Researcher: A proline sits in a loop at the target site, flanked by a glutamine and an aspartate. The target is the ricin B-type lectin domain of pierisin, from Pieris brassicae.

Target sequence: FRPIMDGDYNIFNLDLPNQVVDFSNQPDLLVHGHEFCDNENQTWHFTYNSTYHAYKIWSGRKSNLLLTWDSNATSKEMVVRAYTESRSKNQYWRIEQTGSKSYKLRNLENSNMILGLTNVSTSYGGLNLMVQDDSNGNSNLHSDWDIK

The starting 94-residue minibinder: GPTKEEIEKMEDLHIKIQEKLNKVEDEEDDEDVKVSITVKGKTFNLEVKKEDAKELIRKIQEVMPKAVGKMSLEEVENAVIKVLEEFLEWKKKQ

Predicted starting complex, target first:
């Protein structure tokens, strides 16, 4: 199902005020939550893939990089980074509409893993953005988004 | 702290290393893969099994900094070279 037309959007958190998905200027390519300031770090281009019924989400700051769950099992990191395109399912997001202007973003690598924001600051001043298993109700993760 | 140019160069290094991992992951599982990595003008050419190439690249990613100010660009480059040299020494003992 295709709830979002291809195009450029900001990804606003519905629980944490004025927070968006932001491609940080950190050397490890971290994507984090940040106060909305309507710049290219916060602009994301959505393209639908009809085979996977999921979206690639391209950075407005570096247009060859995709929103990617860094699913390296060795590190067990739940962090999200901007990486170049691959065939890996960790760069595909199913968008689940949960209300008229409310969405969850599920990672195709593991459909239990949803994009969410915590109110815990990174060492860089943004908020921790991560994927987390939503099957067991451990919900210190704000995972409802408006895509506009 | 690092300059804007140094941060950009560190980002570019991360991107290039991730591109190498993507290409390795696209290869057939039972084939040796060719990996070429250039750091500080030094080129490392490897032909190894896919899983060994993936492990090498993940070790390189692990030594790169997570945050601004933890390492200089030169320190990052030297750490990457050390990983590559240790890997080559390991391969010679196989």
């Amino acid at each position: 199902f295709r709830p979002i037309m291809d195009g450029d959007y900001n990804i606003f958190n519905l629980d944490l005020p004025n927070q968006v998905v932001d491609f940080s200027n950190q050397p490890d390519l971290l994507v984090h939550g940040h106060e909305f300031c309507d710049n290219e770090n916060q602009t994301w281009h959505f393209t639908y893939n009809s085979t996977y019924h999921a979206y690639k989400i391209w950075s407005g700051r570096k247009s060859n990089l995709l929103l990617t769950w860094d699913s390296n099992a060795t590190s067990k990191e739940m962090v999200v980074r901007a990486y170049t395109e691959s065939r890996s399912k960790n760069q595909y997001w199913r968008i689940e509409q949960t209300g008229s202007k409310s969405y969850k973003l599920r990672n195709l690598e593991n459909s239990n893993m949803i994009l969410g924001l915590t109110n815990v600051s990174t060492s860089y001043g943004g908020l921790n953005l991560m994927v987390q298993d939503d099957s067991n109700g451990n919900s210190n993760l704000h995972s409802d988004w408006d895509i506009k | 702290g690092p300059t804007k140019e140094e941060i950009e160069k560190m980002e570019d290094l991360h991107i290039k290393i991730q591109e190498k991992l993507n290409k390795v992951e696209d290869e057939e599982d039972d084939e040796d893969v060719k990996v070429s990595i250039t750091v500080k003008g030094k080129t490392f050419n490897l032909e190894v099994k896919k899983e060994d190439a993936k492990e090498l690249i993940r070790k390189i990613q692990e030594v790169m900094p997570k945050a601004v100010g933890k390492m200089s660009l030169e320190e990052v480059e030297n750490a990457v070279i050390k990983v590559l040299e240790e890997f080559l020494e390991w391969k010679k003992k196989q």

Modeller: All the structures and outcomes here are computed, with no experimental check behind them.

Researcher: What does R58Q, in the binder's second helix, do?

Modeller: Predicted binding is essentially unchanged. Arginine rests against target N72, while glutamine hydrogen-bonds to that residue's backbone and touches target T74. The trade appears even, and the starting design remains the parent, the design each substitution is made on.

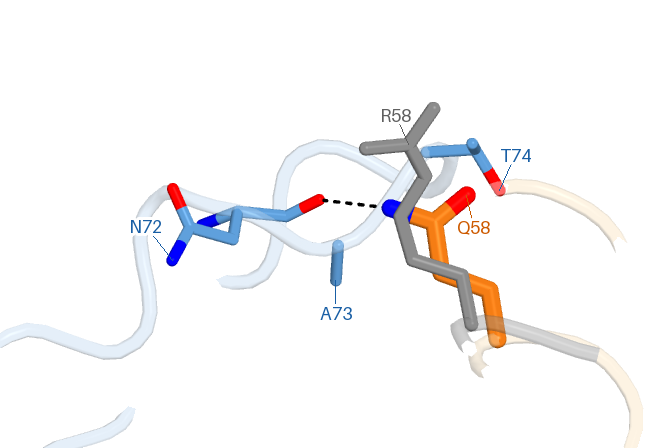
R58Q beside target N72, A73 and T74, with the old side chain gray, the new one orange and target residues blue. These views use one predicted model apiece and draw its polar contacts as dashes; the discussion ignores those that don't recur across predictions.

Researcher: And E11Q, in the first helix?

Modeller: Predicted binding is much stronger. Glutamate lies against target P27 and L29 and forms salt bridges with target R61 and K62. Glutamine gives up the charge pairing but hydrogen-bonds to target R61 and the backbone of S24 and Q26, while contacting F23, N25 and L29. An amide can donate hydrogen bonds as well as accept them, which probably suits this loop backbone better than a carboxylate does. Q11 joins the parent.

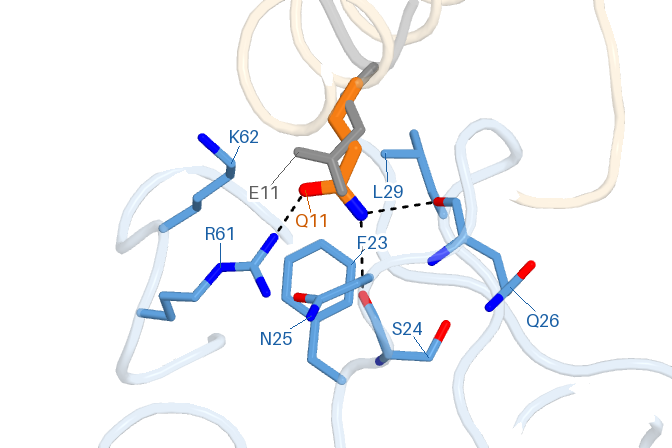
E11Q among target F23, S24, N25, Q26, L29, R61 and K62.

Researcher: What about V68E, in the loop after the second helix?

Modeller: The calculation disfavors it. Both residues make a backbone hydrogen bond to target Q26, but only valine nestles against Q26 and P27. Losing that nonpolar contact is the likely cost, so V68 stays.

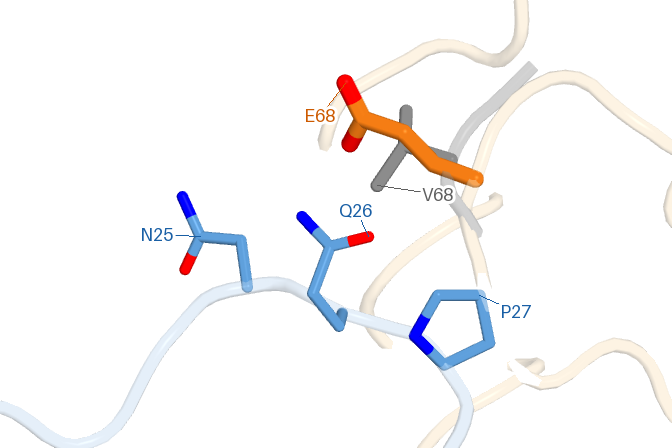
V68E near target N25, Q26 and P27.

Researcher: How does K66H, in the second helix, compare?

Modeller: It leaves predicted binding about where it is. The parent's lysine touches target D28, and histidine does too, adding a hydrogen bond. That bond brings no evident benefit, and the parent keeps K66.

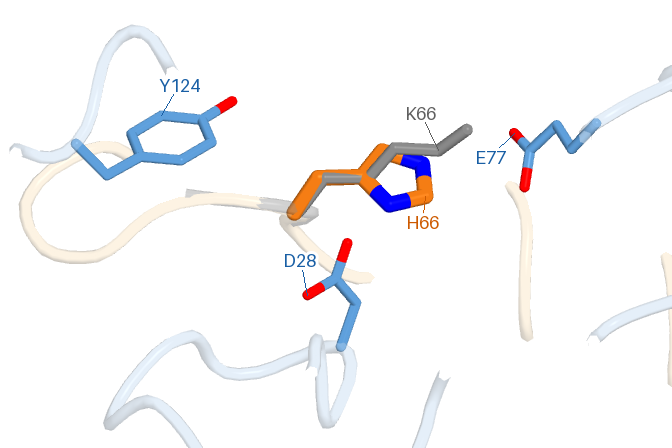
K66H with target D28, E77 and Y124.

Researcher: Suppose the step is Q18L, in the first helix.

Modeller: That is predicted to stabilize the complex. Glutamine and leucine both lie against target Y83, but a nonpolar side chain is plausibly the better partner for the aromatic ring. Nearby, binder E19 gains a hydrogen bond to target N64, and binder N22 gains one to the backbone of target T84. L18 is carried forward.

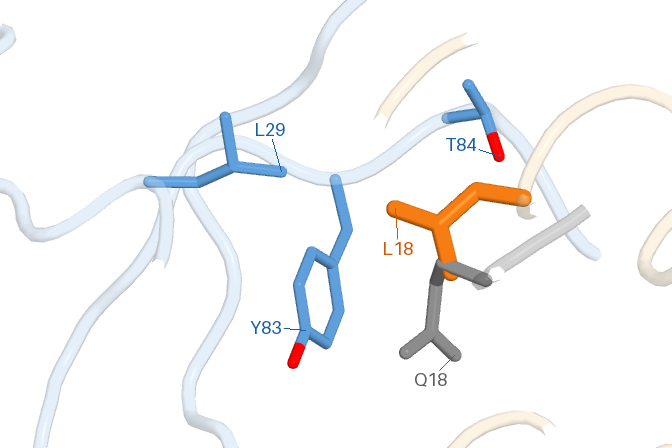
Q18L beside target L29, Y83 and T84.

Researcher: What happens with Q61V, in the binder's second helix?

Modeller: Predicted binding is far weaker. Glutamine reaches target R81, whereas valine makes no lasting contact with the target. Hydrogen bonds from binder E19 to target N64 and from binder D26 to target R87 also disappear. Valine is probably too short, and its branched shape is less comfortable in a helix. Binder Q61 stays.

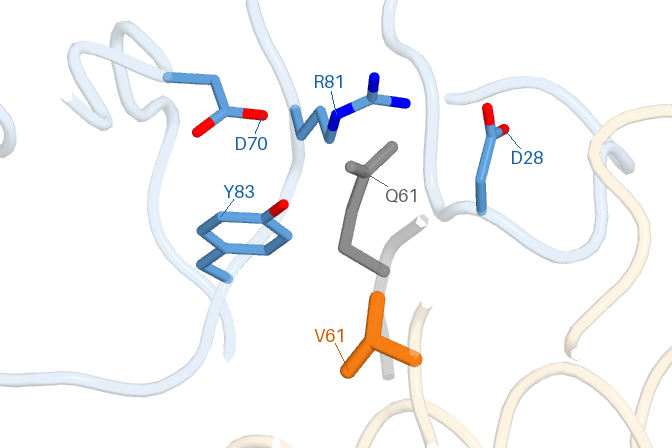
Q61V with target D28, D70, R81 and Y83.

Researcher: And P65E, one turn along that helix?

Modeller: The calculation favors it. Proline sits against target P27, while glutamate lies against target D28 and forms a salt bridge with target R81. Binder E8 also gains a salt bridge with target R61. The new charge pairing may explain the improvement, and removing a proline may ease the helix. The parent now includes E65.

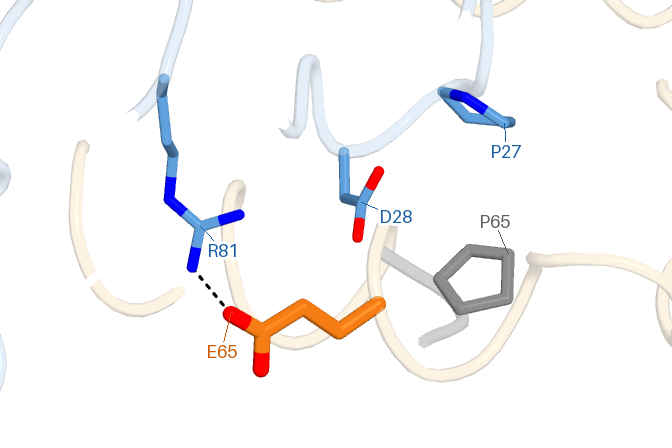
P65E near target P27, D28 and R81.

Researcher: Does N22S, in the first helix, make a difference?

Modeller: Hardly any to predicted binding. Asparagine hydrogen-bonds to the side chain and backbone of target T84 and touches S86. Serine keeps only the side-chain bond, which suggests the rest contributes little. The parent retains N22.

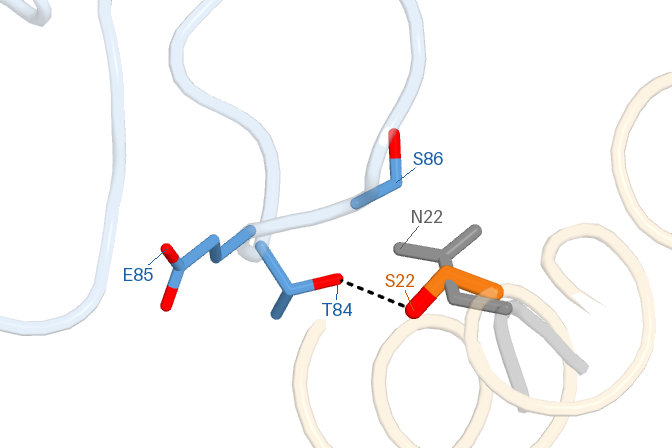
N22S alongside target T84, E85 and S86.

Researcher: Back at binder position 18, what does L18F do?

Modeller: It is predicted to destabilize the complex. Phenylalanine still contacts target Y83, but the hydrogen bonds that arrived with leucine, from binder E19 and N22, are lost. The larger ring may nudge the helix out of place. Leucine, preferred over both glutamine and phenylalanine, stays.

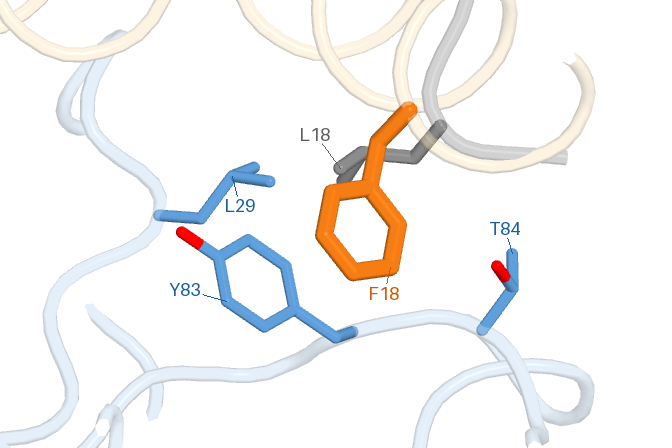
L18F beside target L29, Y83 and T84.

Researcher: How does the binder fare with E65A?

Modeller: Predicted binding is weaker. Alanine only grazes target D28 and cannot pair with target R81, and binder Q61 loses its hydrogen bond to the D28 backbone. Since alanine suits a helix well, glutamate's advantage over proline probably involves its own contacts and goes beyond helix stability. E65 remains.

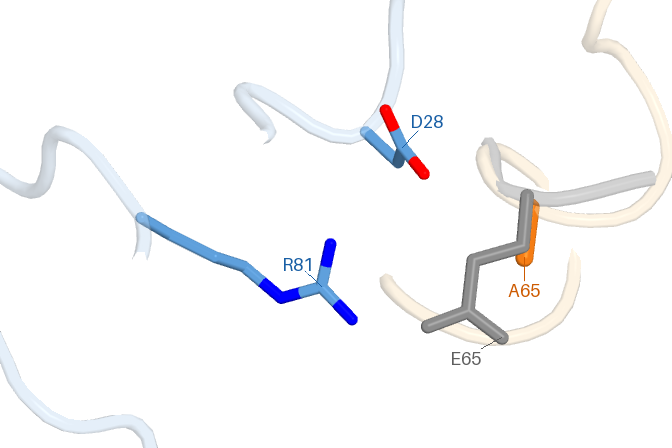
E65A with target D28 and R81.

Researcher: What comes of N22P?

Modeller: The calculation is about indifferent. Proline has no persistent contact with the target, so asparagine's contacts with target T84 and S86 vanish, and binder E8 loses its salt bridges with target R61 and K62. The contacts don't explain why this costs so little. With serine also tolerated, position 22 looks permissive, though the parent keeps asparagine.

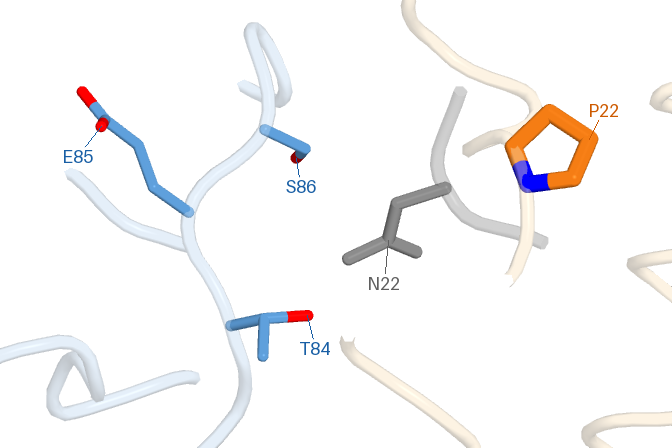
N22P alongside target T84, E85 and S86.

Researcher: Consider H14I, in the first helix.

Modeller: It is strongly disfavored by the calculation. Histidine hydrogen-bonds to the backbone of target P27 and lies against D28 and L29. Isoleucine merely brushes target P27 and L29, and its side chain cannot hydrogen-bond. The loop seems to need histidine's shape and polar ring, so H14 is kept.

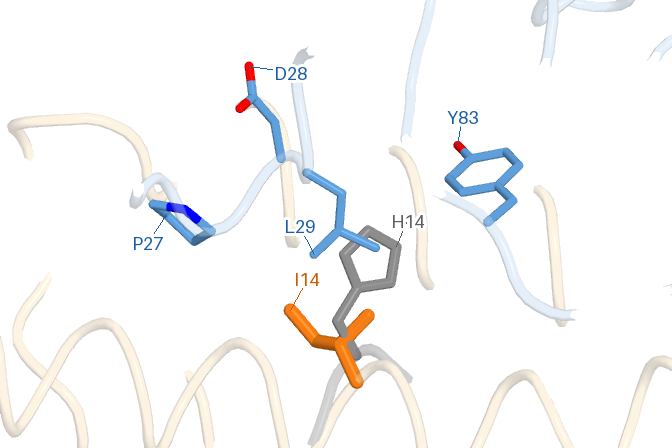
H14I among target P27, D28, L29 and Y83.

Researcher: And M10L, a turn earlier?

Modeller: Predicted binding weakens. Both side chains contact target P27, so the direct contacts don't account for it. Neighboring binder Q11 shifts its hydrogen bond from the backbone of target N25 to that of S24, but that shift also occurs in neutral steps. Methionine's flexible, unbranched chain may simply fit better, and it stays.

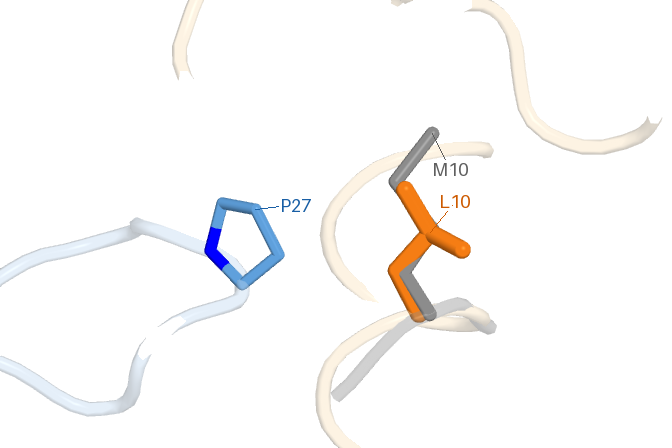
M10L against target P27.

Researcher: What does I7E, near the start of the first helix, do?

Modeller: There is no appreciable change in predicted binding. Isoleucine only skims target N25, Q26 and P27, while glutamate rests on target Y124 and hydrogen-bonds to it. Binder Q61 meanwhile loses a hydrogen bond to target R81, so gains and losses may cancel. The parent keeps I7.

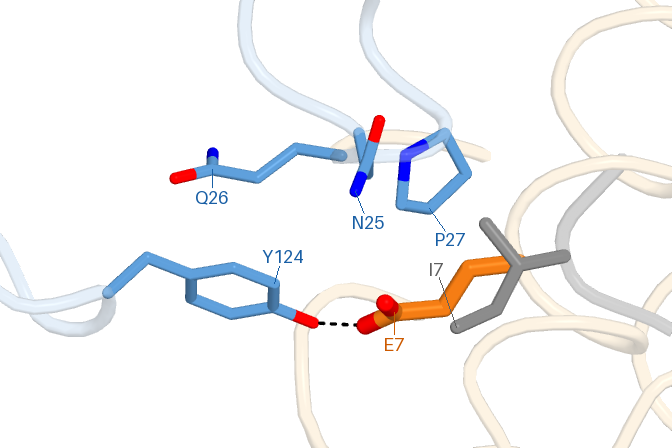
I7E with target N25, Q26, P27 and Y124.

Researcher: What about M64R, in the binder's second helix?

Modeller: It is predicted to destabilize the complex severely. Methionine lies against target P27 and D28. With arginine, the binder cannot be placed reliably, so there are no new contacts to interpret. A long, charged side chain may be hard to accommodate against that loop. M64 stays.

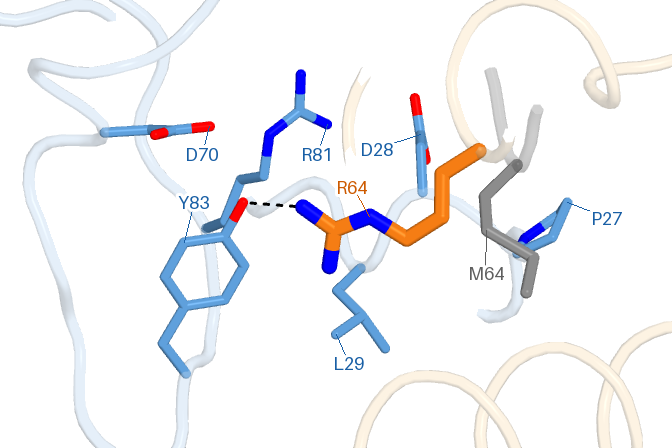
M64R with target P27, D28, L29, D70, R81 and Y83.

Researcher: Which design comes out best overall?

Modeller: The one carrying E11Q/Q18L/P65E. Its predicted binding is much stronger than the starting design's, and its interface is modelled with confidence.

Its sequence: GPTKEEIEKMQDLHIKILEKLNKVEDEEDDEDVKVSITVKGKTFNLEVKKEDAKELIRKIQEVMEKAVGKMSLEEVENAVIKVLEEFLEWKKKQ

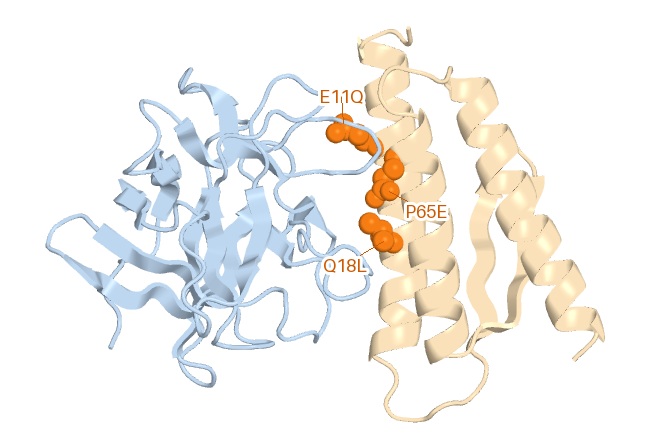
The whole final complex, with the target pale blue, the binder pale orange and the side chains that differ from the start as orange spheres.

Researcher: So what does this target want from a binder?

Modeller: The predictions favor close contact with the target loop from N25 to L29. Binder Q11 and H14 supply hydrogen bonds to its backbone, while binder M10, M64 and V68 provide nonpolar surfaces against it. Target Y83 is best met by a medium-sized nonpolar side chain, binder L18. Target R81 is best met by long polar ones, binder Q61 and the acidic E65.

Binder positions 7, 22, 58 and 66 tolerate the substitutions tried, so an extra hydrogen bond is not automatically a gain. On the binder, the calculation argues against glutamate at 11 or 68, arginine at 64, isoleucine at 14, leucine at 10, a bulky ring at 18, and side chains at 61 or 65 too short to reach target R81.